# Shaping a minibinder against transmembrane protein 222

The surface this binder covers on transmembrane protein 222, from Archelosauria, is mostly loops, with a little strand and helix. It offers aromatic rings, prolines and exposed backbone to a helical minibinder of 77 residues.

Target sequence: MKQFNGGGGGAGLEPERGRFPYCVVWTPIPVLTWLFPIIGHMGICTSAGVIRDFAGPYYVSEDNMAFGKPVKYWKLDPNKVYSSSPNAWDTAVHDASEEYKHRMHNLCCDNCHSHVALALNLMRYDNSSSWNMVKLCFFSLLYGKYVRRD

Starting binder: DEMERNVKEAKALIKEVAGKLSPEELRRYRSIYRNLKRMYEAIVTEPQSLLDYHFYKFRAMFQIKRLIRELKEKAAQ

This is the structural model for those sequences.
């Protein structure tokens, strides 16, 4: 049985409030996801659950995900961050977001997936600095959970 | 062209609802508007492939239309 089943709200997740602490979040892109269901728009959340996403050229949004609210989330383990700093997760998300505020978008190389990948690489999540779009799509497919709507 | 119309509409709506918003809400909507406008301007002025261009316009249009919808909801309160 998955983690969900507590009373409303769940363990650290508050989807109705748009809060997904320590998560990679995903939402479908109209038309494109209809043709290619694996491809969607991706963002990464702070420890407080604030969503950051590369929403277009020079724009990393905060709690305003480009194609709408998350439909799927992948909860990551903050204990897999390679740092003794108590805010290493949030520092990496911040630094990746500051870098991408200066990027023109590029569908193959500088996109919403590469922004998330940079954040994970900066924190060396799971002792890795080789996160990329392919790994993100694969891990999101394997470990992602759909947001329930009531 | 449609993008220009939506940018003008969003600006007008923010002005219309400014009195109904808290200072924090107003700063947030203005920030979103300014970022979306800047993004549109980059899309139309900077070199990029036709595929990138059409996708960026599509994504930007989605976001500006959502902003307009939210502002209209505030205006109706």

All structures and outcomes here are computed, so experiments might tell a different story.

At the start, the binder's second helix lies along target G56 to Y59. Its third helix covers target I29, P30, A66 and F67 and reaches the target loop from M104 to L107. The two chains' numbers overlap, so target residues are always labelled as such, and all others belong to the binder.

## Design 1: R38W, D52Y, F62W

With R to W at position 38, D to Y at position 52 and F to W at position 62, the modelled interface deteriorates sharply. Originally R38 grazes target Y58, D52 rests on target L107, and F62 sits against target P30, A66 and F67. Three bulky replacements may crowd the interface, but the variant cannot be placed reliably enough to tell.

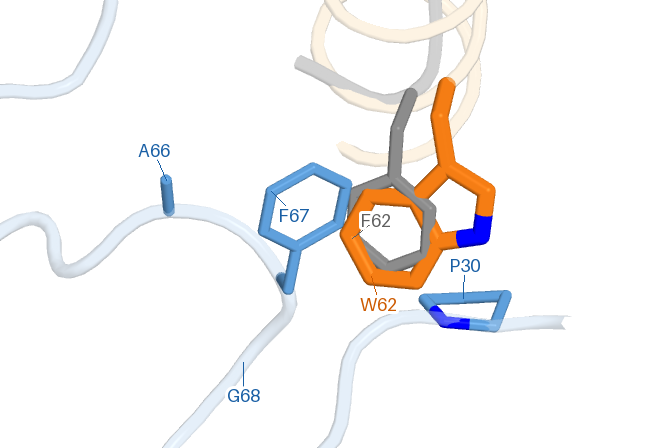
F to W at position 62 near target P30, A66 and F67, with the old side chain gray, the new one orange and the target's residues blue. These views use one predicted model apiece and draw its polar contacts as dashes; a bond that most other predictions lack is treated as absent in the text.

## Design 2: I32T, I43F

I to T at position 32 and I to F at position 43 come out behind the start in the prediction. Both positions only skim the target, before and after. R28 loses its hydrogen bond to the backbone of target D63, which may contribute.

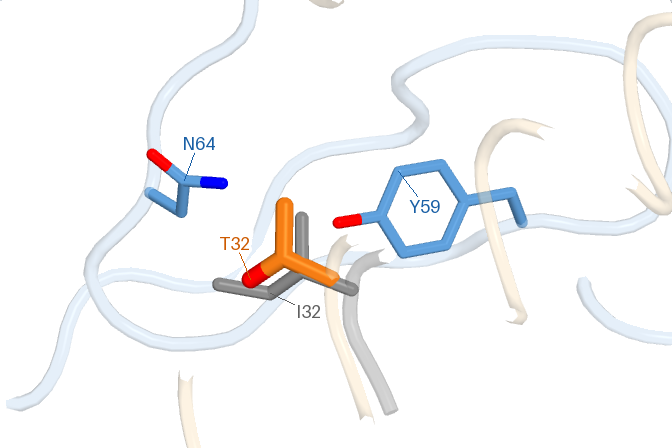
I to T at position 32, beside target Y59 and N64.

## Design 3: A18P, R59L

The calculation favors A to P at position 18 with R to L at position 59, making this the best design so far. Position 18 has no lasting target contact. L59 gives up the arginine's hydrogen bonds to target A55 and H105 but still lies against target A55 and F67. A compact nonpolar side chain plausibly suits this patch better than a charge, though the two substitutions are not tested apart. Both carry forward.

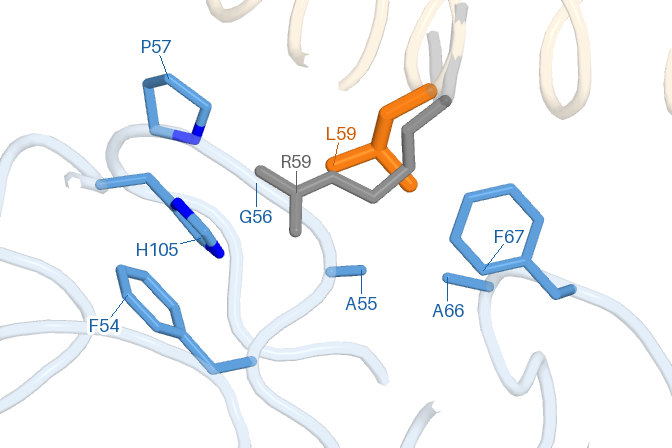
R to L at position 59, among target A55, A66, F67 and H105.

## Design 4: N35S, Y56F, Q63F

Combining N to S at position 35, Y to F at position 56 and Q to F at position 63 is expected to give a much weaker binder. S35 still meets target Y59. However, F56 loses the tyrosine's hydrogen bonds to target H105, N106 and L107, and F63 loses the glutamine's bond to the backbone of target A55. F58 also leaves target P30 and F67. Covering polar groups without bonding to them may be costly.

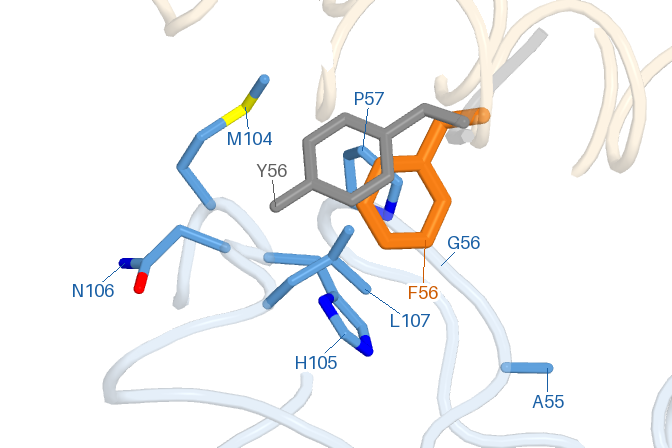
Y to F at position 56, beside target P57 and M104 to L107.

## Design 5: I32N, Y56S

The modelled interface improves with I to N at position 32 and Y to S at position 56, and both are kept. N32 hydrogen-bonds to target Y59 and N64, which isoleucine hardly reached. S56 retains only the contact with target P57, while F55 gains target H105 and L59 gains target G56. The tyrosine's hydrogen bonds thus appear dispensable, at least in this combination.

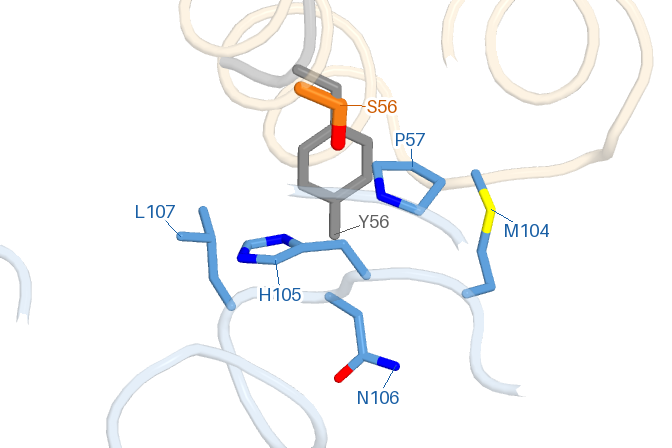
Y to S at position 56, with target P57 and M104 to L107.

## Design 6: L51Y, Q63R

L to Y at position 51 and Q to R at position 63 are strongly disfavored by the calculation. Y51 keeps little of the leucine's contact with target L107. R63 bonds to the backbone of target N64 instead of target A55, and R66 loses its own bond to that N64 backbone, suggesting that the two arginines compete.

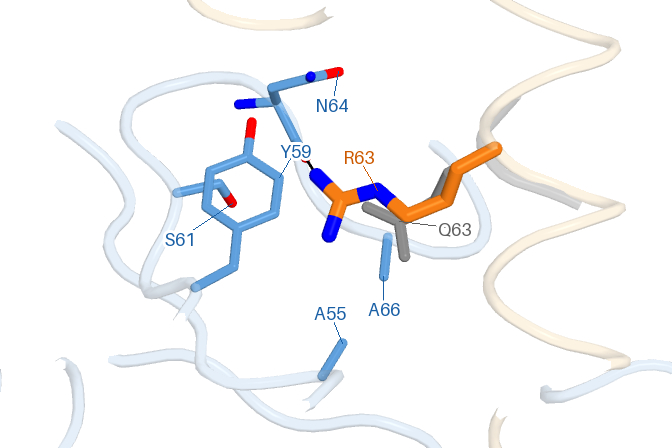
Q to R at position 63, among target A55, Y59, N64 and A66.

## Design 7: E46S, F55L

After E to S at position 46 and F to L at position 55, predicted binding weakens. The short serine loses the hydrogen bond and packing with target Y58. Leucine holds target H105 and L107 but no longer reaches target I29 and F67, and N32 loses its bond to target N64. Both replacements seem too small for the distances involved.

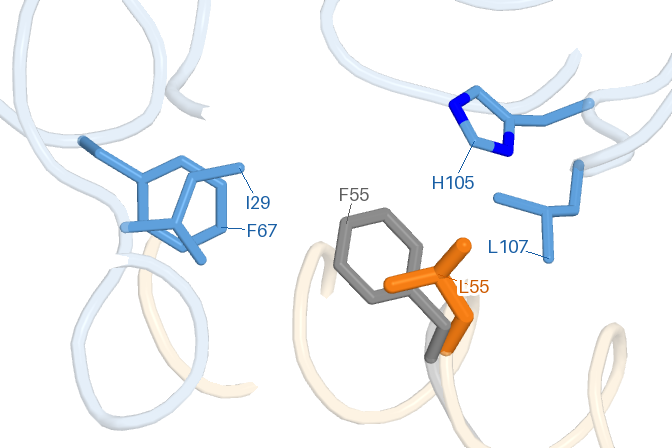
F to L at position 55, among target I29, F67, H105 and L107.

## Design 8: N32I, S56N, A60F

N to I at position 32, S to N at position 56 and A to F at position 60 come out ahead in the prediction. N56 stays against target P57 and adds hydrogen bonds to both the backbone and side chain of target H105. Restoring I32 removes that position's hydrogen bonds, but R28 now engages the backbone of target E62 and D63. F60 has no persistent target contact. Asparagine's extra reach over serine is an attractive explanation, though unproven. All three enter the best design so far.

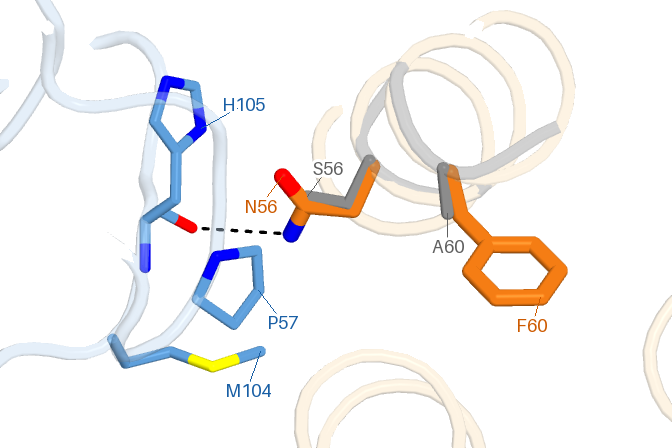
S to N at position 56 and A to F at position 60, with target P57, M104 and H105.

## Design 9: L51M, F58A

L to M at position 51 and F to A at position 58 leave the prediction essentially level, so design 8 stays. Methionine takes over the contact with target L107. Alanine surrenders most of the ring's packing against target P30 and F67, while F62 picks up target G68. The ring at 58 may therefore matter less than its contacts suggest.

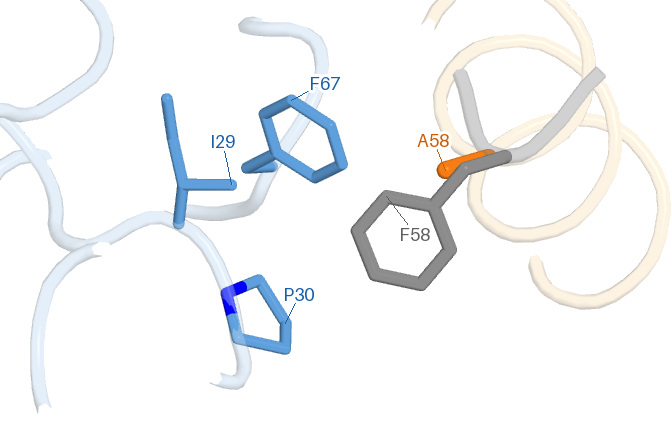
F to A at position 58, near target I29, P30 and F67.

## Design 10: L51F, D52I, F62N

The calculation disfavors L to F at position 51, D to I at position 52 and F to N at position 62. F51 still touches target L107, but I52 cannot make the aspartate's hydrogen bond to that residue's backbone. N62 gains a backbone bond to target A66 while losing target P30, and F55 slips off target F67. One new polar contact apparently does not repay these losses.

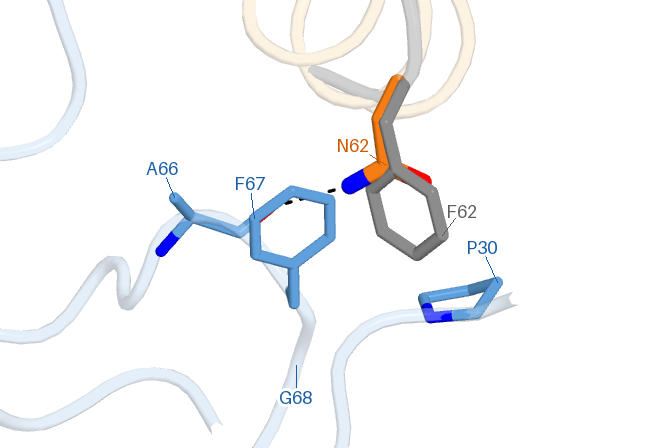
F to N at position 62, beside target P30, A66 and F67.

## Design 11: R28D, L59Q, F62Y

Predicted binding hardly moves with R to D at position 28, L to Q at position 59 and F to Y at position 62, and none is kept. D28 loses the backbone bonds to target E62 and D63. Meanwhile Q59 bonds to the backbone of target A55 and Y62 to that of target F67, with most packing preserved. Gains and losses may cancel.

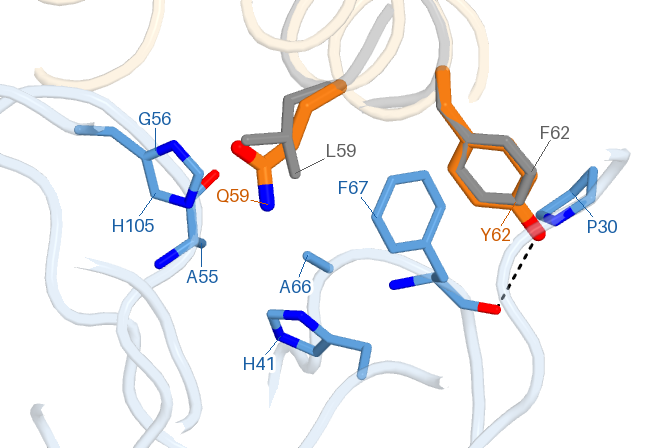
L to Q at position 59 and F to Y at position 62, with target P30, A55, A66 and F67.

## Design 12: N56I, L59M

N to I at position 56 and L to M at position 59 roughly tie with design 8 in the calculation. I56 replaces hydrogen bonds to target H105 with nonpolar contact, and M59 adds target G56 to the leucine's partners. Packing may compensate for the missing bonds.

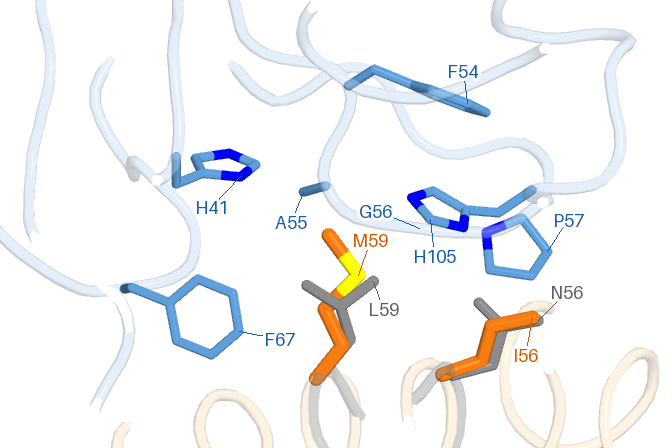
N to I at position 56 and L to M at position 59, near target G56, P57, F67 and H105.

## Design 13: L50P, K57E, K65L

L to P at position 50, K to E at position 57 and K to L at position 65 make no clear difference to the prediction. None holds a contact with the target before or after. Proline usually disturbs a helix, but position 50 is near the start of this one, where it is more easily accommodated.

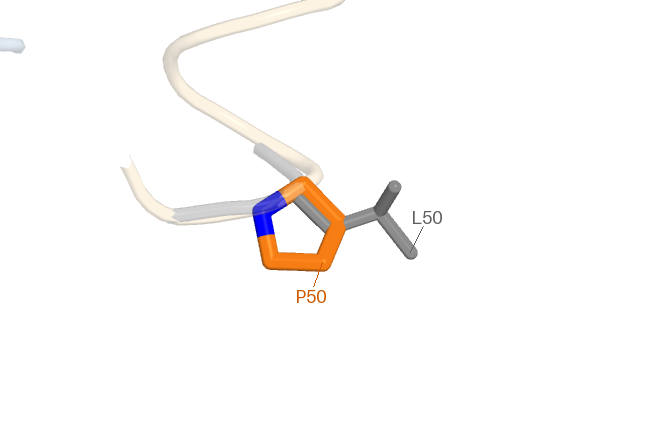
L to P at position 50, with no target residue near enough to draw.

## Design 14: A42W, F55Q, Q63F

A to W at position 42, F to Q at position 55 and Q to F at position 63 fall far behind in the prediction. No dependable binding arrangement emerges, so only the old contacts offer clues. A42 sits against target Y58, perhaps with little room for tryptophan. F55 spans target I29, F67, H105 and L107, and Q63 makes a backbone bond to target A55 that phenylalanine cannot.

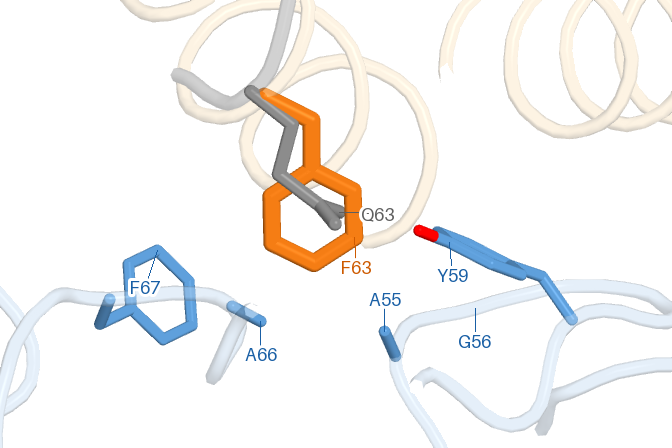
Q to F at position 63, laid onto the earlier design's pose near target A55, Y59 and A66.

## Design 15: I32L, L51F, D52R

With I to L at position 32, L to F at position 51 and D to R at position 52, the design is expected to be a far weaker binder. L32 meets target Y59, but L36 loses that contact and R28 loses its backbone bonds, hinting at a shift in the second helix. F51 remains on target L107, while R52 lacks the aspartate's bond to its backbone.

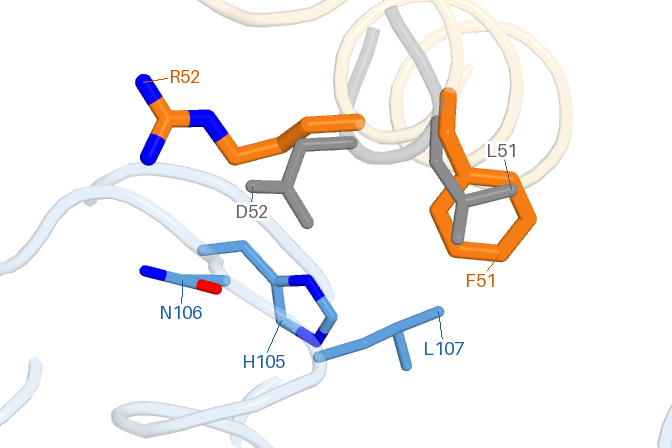
L to F at position 51 and D to R at position 52, beside target H105, N106 and L107.

## Design 16: L51V, F62Y

The modelled interface holds steady with L to V at position 51 and F to Y at position 62. The shorter valine scarcely reaches target L107. Tyrosine preserves the ring's contacts and adds a hydrogen bond to the backbone of target F67, possibly offsetting that loss. Design 8 stays.

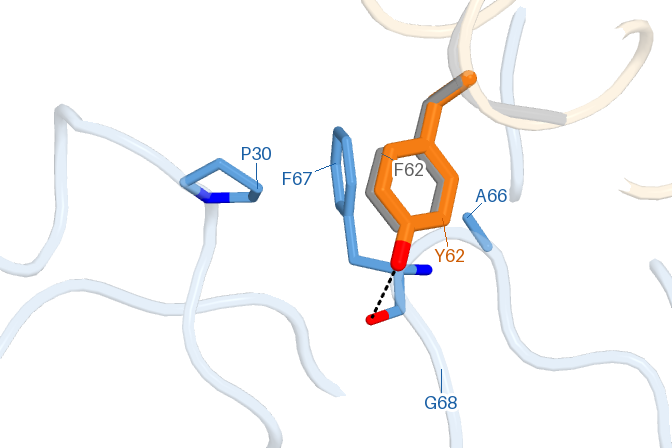
F to Y at position 62, among target P30, A66, F67 and G68.

## Design 17: F58I, F62Y

F to I at position 58 and F to Y at position 62 are neither favored nor disfavored by the calculation. I58 keeps target F67 but loses target P30, and Y62 again bonds to the backbone of target F67. That extra bond brings no net gain in any combination tried.

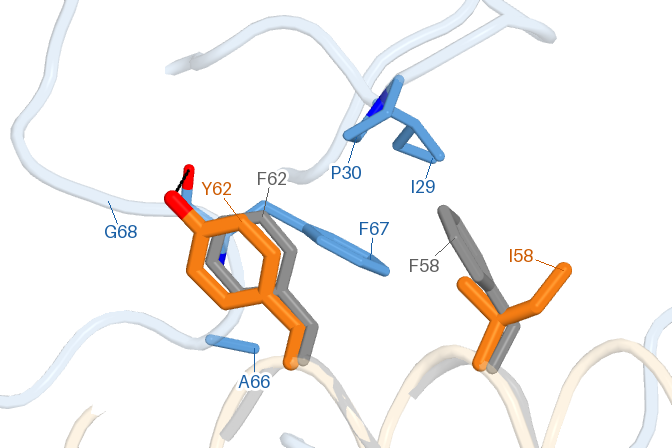
F to I at position 58 and F to Y at position 62, with target I29, P30, A66 and F67.

## The final design and what the target wants

Design 8 is the best overall, far ahead of the start in the prediction and with a confidently modelled interface. Its net substitutions are A to P at position 18, Y to N at position 56, R to L at position 59 and A to F at position 60.

Final binder: DEMERNVKEAKALIKEVPGKLSPEELRRYRSIYRNLKRMYEAIVTEPQSLLDYHFNKFLFMFQIKRLIRELKEKAAQ

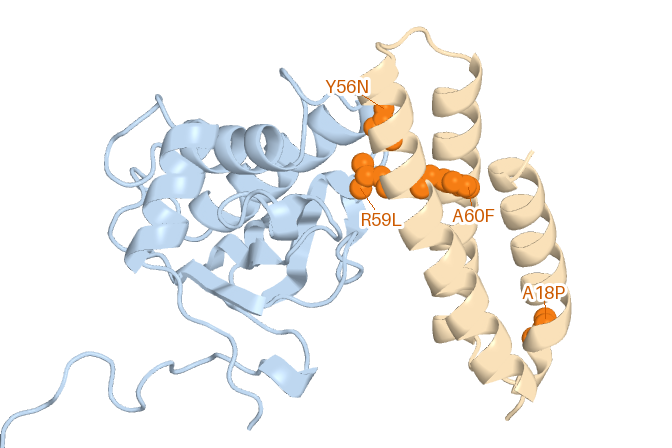
The final complex, with the target pale blue, the binder pale orange and side chains that differ from the start as orange spheres.

Because substitutions always came in groups, the preferences at single positions are inferences. The predictions favor a nonpolar centre around target F67, with F55 bridging to target L107, phenylalanine or tyrosine at 62, and an uncharged residue at 59, where leucine, methionine and glutamine all appear acceptable. Position 56 suits a medium-sized side chain that meets target P57 and H105, such as asparagine or isoleucine.

Around this centre, the predictions favor keeping hydrogen bonds from Q63 to target A55, D52 to target L107, E46 to target Y58 and R66 to target N64 and M65. N35, L36, M39 and A42 cover target G56 to Y59. R28 adds backbone bonds but seems replaceable, and position 58 tolerates smaller side chains.

The changes to avoid are those seen only in disfavored designs, chiefly phenylalanine or arginine at 63, aromatic rings at 51, replacement of D52, loss of the ring at 55 or 62, and tryptophan at 38, 42 or 62.